# Fitting an antibody to MazF

The surface this antibody covers on the mRNA interferase MazF joins a loop and neighboring strands to the last helix and the tail beyond it.

The MazF sequence is: MRGDVYRLRAPKATQGHEQRGPRYAVVVQTDRFALSTLLVAPTSTSVTPTVFRPRISLNGTTTYVLVEQTTAVNADTRLGDFAGRLEPGELTDVDAALRLVLDLR

The starting antibody Fv is: VH: QVQLQQSGPRLVRPSQTLSLTCAISGDSISRRRVFWSWIRQSPSRGLEWLGRTLRFGSFWNYYAVSVKSRITVNPDTSRNQFTLQLNSVTPEDTALYYCARHGEGGGSEGTLMYWGQGTLVTVSS VL: QSALTQPASVSGSPGQSITISCTGTSSDVRRLDFVSWYQQHPDKAPKVLLYDVSKRPSGVSSRFSGSKSGNTASLTISGLQAEDQADYHCSSEVSLTRFVFGGGTKLTVL

This is the structural model for those sequences.
Amino acid sequence: MRGDVYRLRAPKATQGHEQRGPRYAVVVQTDRFALSTLLVAPTSTSVTPTVFRPRISLNGTTTYVLVEQTTAVNADTRLGDFAGRLEPGELTDVDAALRLVLDLR
Amino acid sequence: QVQLQQSGPRLVRPSQTLSLTCAISGDSISRRRVFWSWIRQSPSRGLEWLGRTLRFGSFWNYYAVSVKSRITVNPDTSRNQFTLQLNSVTPEDTALYYCARHGEGGGSEGTLMYWGQGTLVTVSS
Amino acid sequence: QSALTQPASVSGSPGQSITISCTGTSSDVRRLDFVSWYQQHPDKAPKVLLYDVSKRPSGVSSRFSGSKSGNTASLTISGLQAEDQADYHCSSEVSLTRFVFGGGTKLTVL
């Protein structure tokens, strides 16, 4: 469902590199499709804040949605546990940011 | 440096359109990824952001909910300026109006870095 | 209209330090993204003092400092001077369509 947040699993190629805390993905795709891939926007706590990277709260932690890095992932292999759902205002901010970065009116 | 010079009528009758111009020197309205805003100030409401325009590909406009039905912000690349139009004004629209440019990078995008001189607009019959 | 709450007035004597608060009053404003502070002398346009909570533009005295804790941002003026007597405003950029100011604080230097 759009606005659902899941833990985002790292690709296996990160072995031997320092990992910074848990990463998450916000579902931005309509739930009208039942396919193996899902469009998600990753989150990060360690990026430069901008108006097109909406700020959200997850379990008391402030993080930013990187809408410019929206990508298709295999849900079964890349998405972990359900981490929460965006508040309506947060989802509205994500939608506005997506429209801006994708040049959609 | 960047300078914003405001102009426009200072007296507007109720139900008419308030129209103000912000002329830009030392920068360009076409500068990409920089916001240009209109703000107003009154004794009863203090500072109030009205809306802004942004060039990010084409021009984008964003308006405060309180005035969204009545406001238009128009960039003009040929004259290097941007205008405010506020329709159907009432005496409650009497205020000191400012144009401003937001910052560019470094976390300053959410900050009104350069301000025009201000234009006091009175709405009365 | 004031999604950000500031004290209406504060005062101090020359040489003292004072602090002006700016508190988010709703859930979507409590994040206090892009908090900025402006100084406004009578009959003048506001002038930016701080952006992004604590960053100073070139030319702004180090006597001005900023911080944020929880839903409150603070402006601190150390070594208070007579010319610091002015109105002080905070702002936060909440979203592309939402940019909010505090109600303003009149600082009197006694």

All structures and binding outcomes here come from a predictive model, and none from an experiment. Numbering is sequential along each chain. Antibody residues are marked heavy or light, and unmarked residues belong to MazF.

## The third loops and the first light loop

What does heavy G105S do to the starting design?

It is favored by the calculation and becomes the current lead. Neither glycine nor serine at this CDR-H3 position holds a steady contact with MazF, so the contacts do not explain the gain.

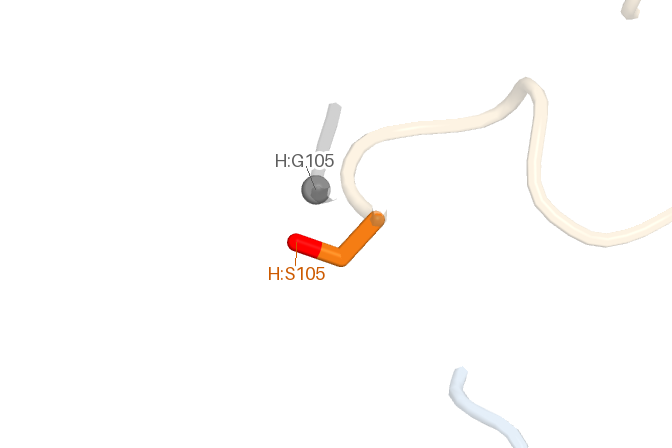
Heavy G105S is shown with the old side chain gray and the new one orange, while MazF residues, blue in close-ups, are too distant to appear. Here and below, any dashes link polar atoms that lie close in one sampled model; the description keeps to bonds found in a majority of the models.

How does light F34D, in CDR-L1, compare?

The score is essentially unchanged, and the current lead stays. The phenylalanine rests against P49 and R55, whereas aspartate only grazes R55. Meanwhile heavy E109 gains hydrogen bonds to T50 and the V51 backbone, which may offset the lost packing.

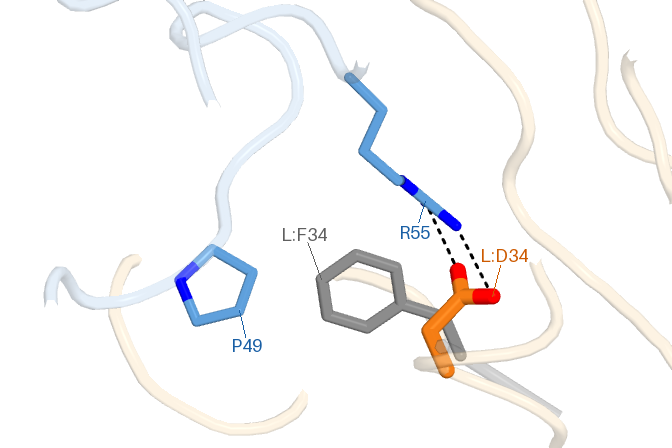
Light F34D is shown with MazF P49 and R55.

What follows from light L96M in CDR-L3?

It is computed to be about neutral and is not kept. Methionine covers V51 and A96 as leucine does, suggesting that either nonpolar side chain suits this patch. An added backbone hydrogen bond to D93 brings no clear advantage.

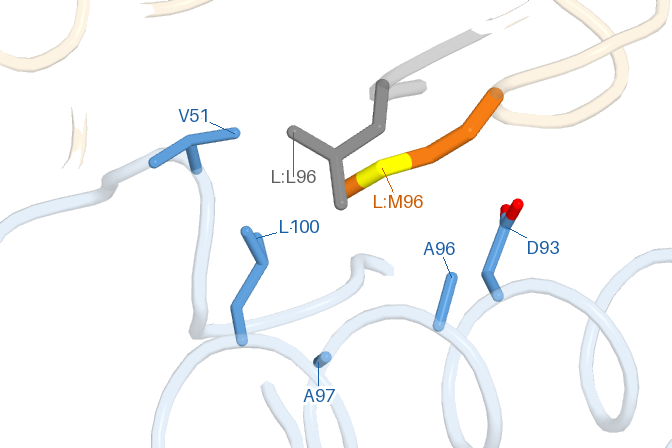
Light L96M is shown with MazF V51, D93, A96, A97 and L100.

## The second heavy loop and the MazF tail

How does heavy F59E fare?

The calculation disfavors it, so phenylalanine stays. This CDR-H2 residue makes a backbone hydrogen bond to R105. Although glutamate could in principle pair with that arginine, the model cannot place the mutant reliably, leaving the cause uncertain.

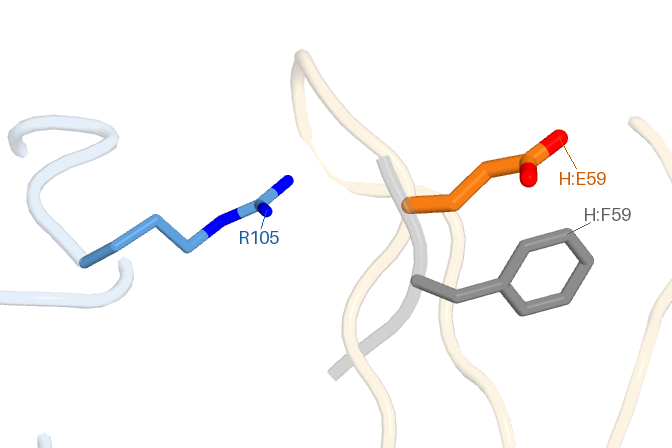
Heavy F59E is shown beside MazF R105.

What about the next position, with heavy W60H?

The two designs are about level by the score, and tryptophan is retained. Its broad ring lies against R99, L100, D103, L104 and R105. Histidine packs against only L100 and D103 but hydrogen-bonds to D103 and the L104 backbone, while heavy S58 and heavy F59 lose their bonds to R105. The new polar contacts may repay those losses.

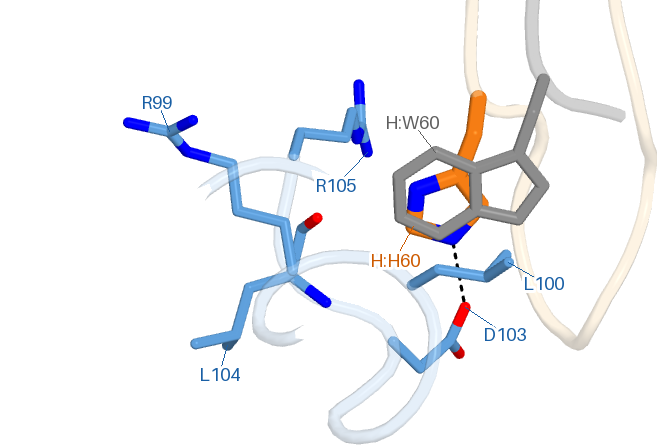
Heavy W60H is shown with MazF R99, L100, D103, L104 and R105.

And heavy W60R?

This step is far inferior by the score and is discarded. The extensive tryptophan contacts give way to a complex with no dependable modelled arrangement. Plausibly, arginine lacks the ring that tryptophan and histidine lay on L100, and its charge sits poorly near R99 and R105.

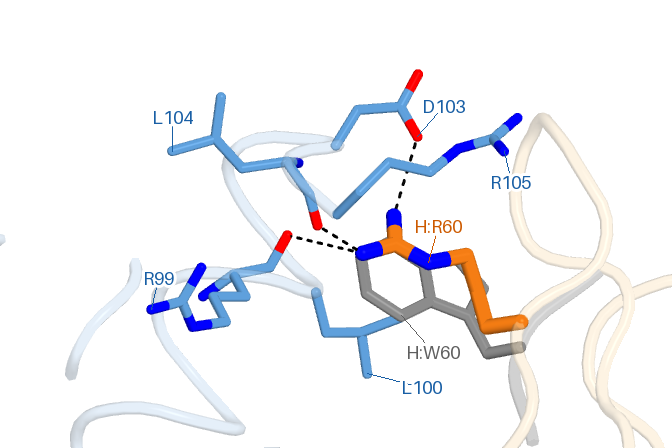
Heavy W60R is shown with MazF R99, L100, D103, L104 and R105.

## The light loops near R55

What happens when light R31S and light E93N are made together?

The pair is strongly favored by the calculation, and both mutations enter the current lead. Light R31 lies against T62, whereas the serine just brushes R55. Light E93 has no stable contact going into this step, and the asparagine makes a backbone hydrogen bond to R55. Heavy E109 also engages T50 and the V51 backbone, and light S95 bonds to D93.

In the starting model light R31 is close to R55, so relief of charge repulsion may contribute. This step cannot divide the credit between the mutations.

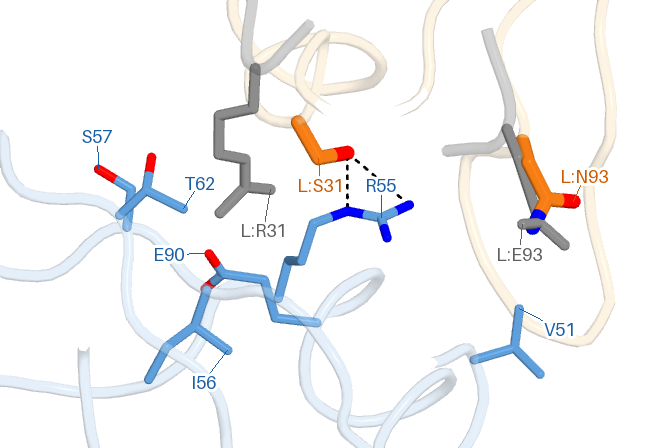
Light R31S and light E93N are shown with MazF residues including V51, R55 and T62.

## Contacts across the MazF loop, helix and tail

How does heavy W60V combined with heavy E109Y compare?

It is computed to be highly unfavorable, and neither mutation is kept. Of the tryptophan's partners, valine retains only L100. In CDR-H3, tyrosine covers P49, T50 and V51 but gives up the glutamate's hydrogen bonds. Light-chain bonds to R55 and D93 also disappear. Either mutation, or both, could be responsible.

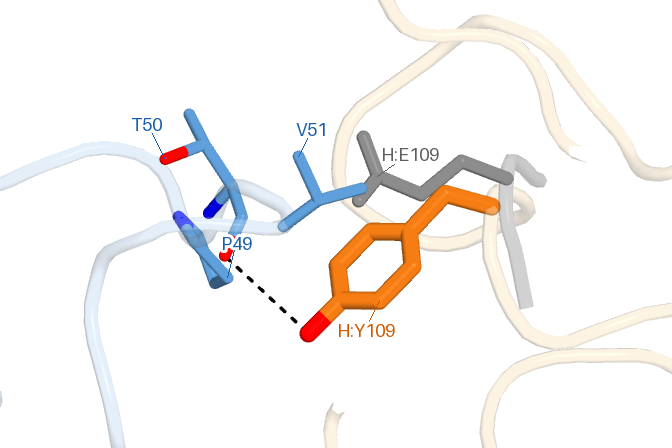
Heavy E109Y is shown with MazF P49, T50 and V51.

What comes of pairing heavy W60R with light L96I?

The calculation strongly disfavors the pair, and the current lead stands. Beforehand, the tryptophan spans the helix end and tail, and the leucine touches V51, A96 and L100. Afterward, neither position can be placed with confidence. Heavy W60R fares very poorly alone, so this says little about isoleucine.

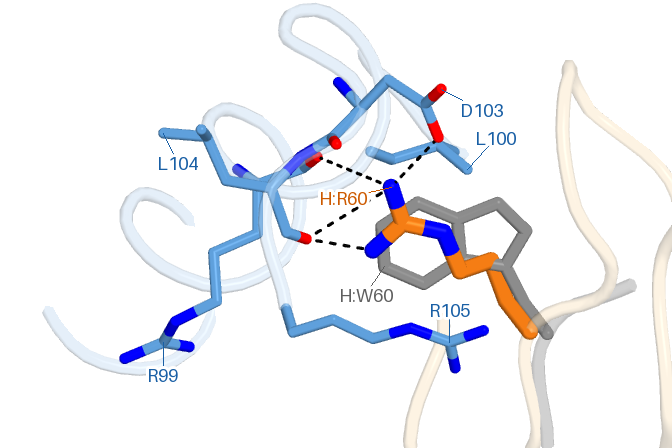
Heavy W60R, from the paired step, is shown with MazF R99, L100, D103, L104 and R105.

What is the effect of light T97V in CDR-L3?

It is inferior by the score and is dropped. Threonine skims D93 and A96, and valine skims these and T92. Replacing a hydroxyl with a methyl may suit this partly polar edge less well. Heavy E109 also loses its packing against T50.

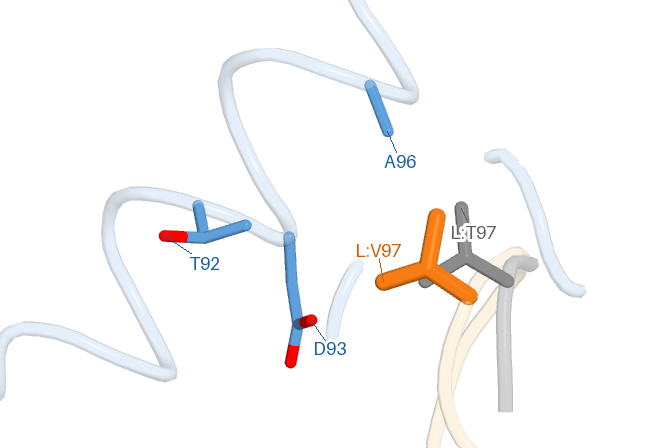
Light T97V is shown with MazF T92, D93 and A96.

How do heavy S108E and light S31D fare together?

They are disfavored by the calculation, so both serines stay. Heavy position 108 has no lasting contact in either form. The light-chain aspartate forms no salt bridge with R55 and loses even the serine's faint touch. A salt bridge from light R98 to D93 also goes, a possible cost that cannot be assigned to either mutation.

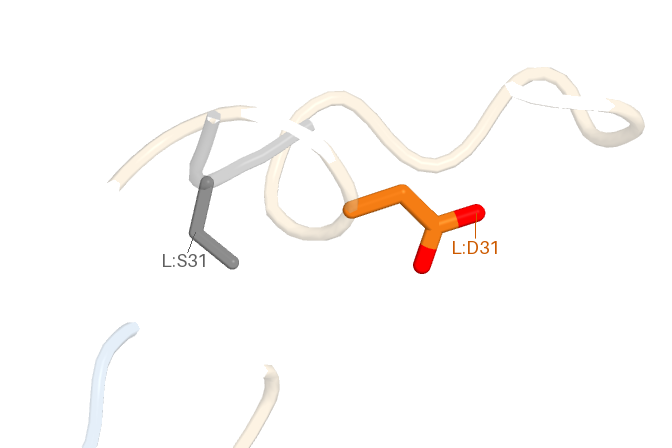
Light S31D is shown with the old binder laid onto the new pose and no MazF residue near enough to draw.

What does heavy F59E do in the current lead?

Here it is computed to be very unfavorable and is again set aside. The backbone bond to R105 survives and heavy S58 gains a bond to D103, but light R98 loses its salt bridge to D93. These changes do not readily explain so large a drop.

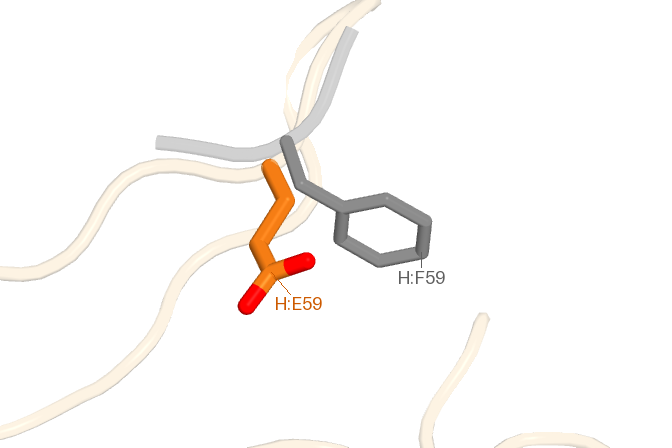
Heavy F59E is shown with no MazF residue within drawing range.

## The MazF loop and its surroundings

What does light F34M change?

The mutant is superior by the score and becomes the current lead. Phenylalanine contacts P49 and R55, while methionine settles against P49 and T50. Heavy F35 and heavy L54 now reach F52, and heavy F56 reaches V101, although heavy E109 loses packing on V51 and light S95 its bond to D93. The flexible side chain may let the nonpolar surfaces fit more closely.

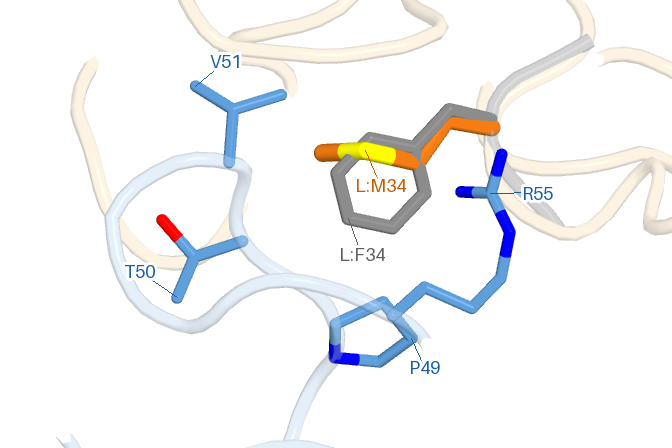
Light F34M is shown with MazF P49, T50, V51 and R55.

Where does light R98P, in CDR-L3, leave the design?

It is far inferior by the score, and arginine stays. The arginine only lightly meets D93 at this stage, and proline makes no steady contact. Heavy F35 and heavy L54 lose F52, and light D33 loses P49. Proline restricts the backbone, so a change in loop shape may spread across the interface.

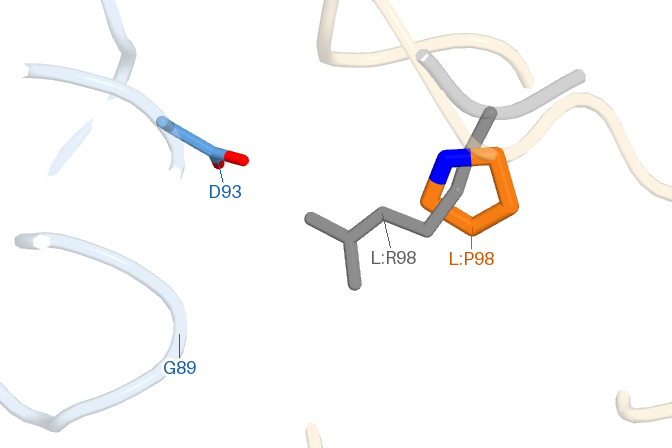
Light R98P is shown with MazF G89 and D93.

How does heavy L54N, in CDR-H2, turn out?

The calculation disfavors it heavily, and it is not adopted. Leucine bridges F52 and L100, whereas asparagine scarcely reaches L100. Heavy F35 loses F52 as well. A polar amide is probably a poor match for these two hydrophobic partners.

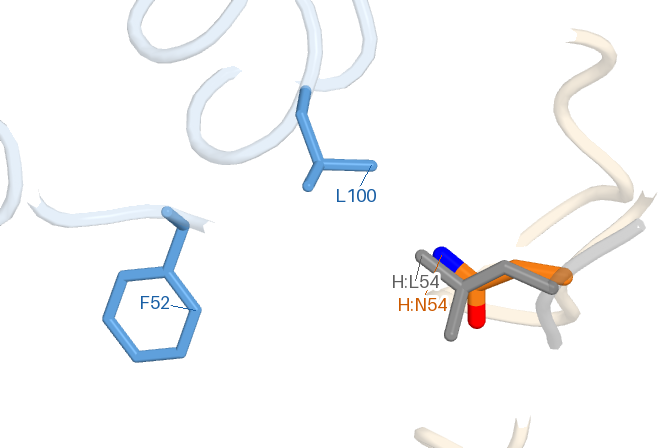
Heavy L54N is shown with MazF F52 and L100.

What happens when light S31R restores the starting residue?

The reversal is computed to be unfavorable, so serine remains. Serine now packs against R55 and hydrogen-bonds to T62. Arginine instead makes a backbone hydrogen bond to R55 and bonds to the G60 backbone, while heavy F35 and heavy L54 lose F52. Made alone, this mutation supports a preference for serine over arginine, perhaps for both size and charge.

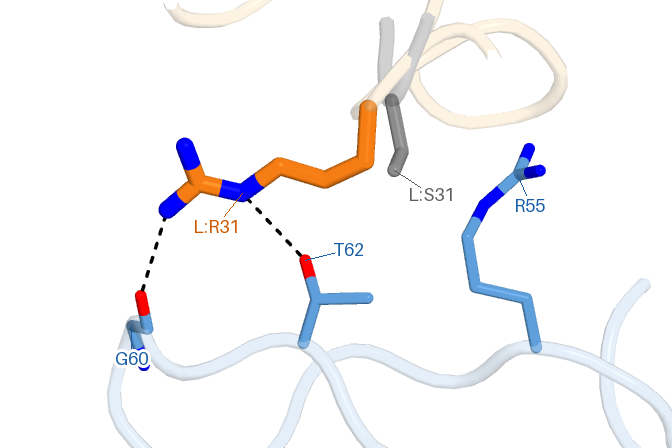
Light S31R is shown with MazF R55, G60 and T62.

## The whole interface

The best design carries heavy G105S with light R31S, light F34M and light E93N. It is far superior to the start by the score, and its interface is predicted with confidence.

Its sequence is: VH: QVQLQQSGPRLVRPSQTLSLTCAISGDSISRRRVFWSWIRQSPSRGLEWLGRTLRFGSFWNYYAVSVKSRITVNPDTSRNQFTLQLNSVTPEDTALYYCARHGESGGSEGTLMYWGQGTLVTVSS VL: QSALTQPASVSGSPGQSITISCTGTSSDVRSLDMVSWYQQHPDKAPKVLLYDVSKRPSGVSSRFSGSKSGNTASLTISGLQAEDQADYHCSSNVSLTRFVFGGGTKLTVL

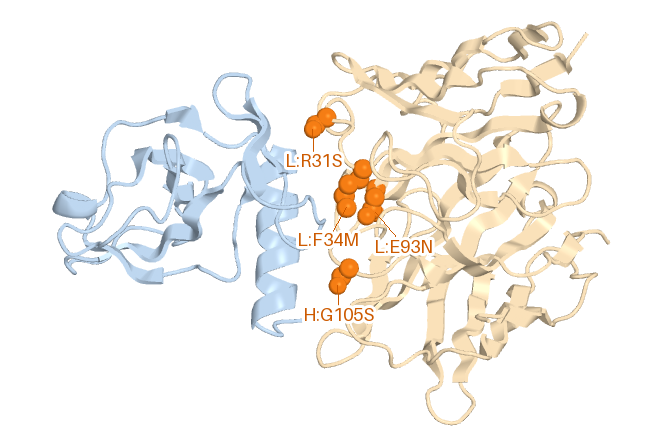
The final complex shows MazF in pale blue and the antibody in pale orange, with side chains that differ from the start as orange spheres.

The predictions favor a nonpolar center, with heavy F35, heavy L54, heavy F56 and light L96 covering V51, F52 and the helix around L100. Methionine does about as well as leucine at light 96 and is preferred to phenylalanine at light 34, beside P49 and T50. At the tail they favor a ring at heavy 60, either tryptophan or histidine.

Around that center, the favored model has polar partners. Heavy E109 bonds to T50 and the V51 backbone, heavy S58 to D103 and R105, light D33 to R55 and Y64, and the small, neutral light S31 to T62.

The predictions argue against asparagine at heavy 54, glutamate at heavy 59, arginine at heavy 60 or light 31, valine at light 97 and proline at light 98.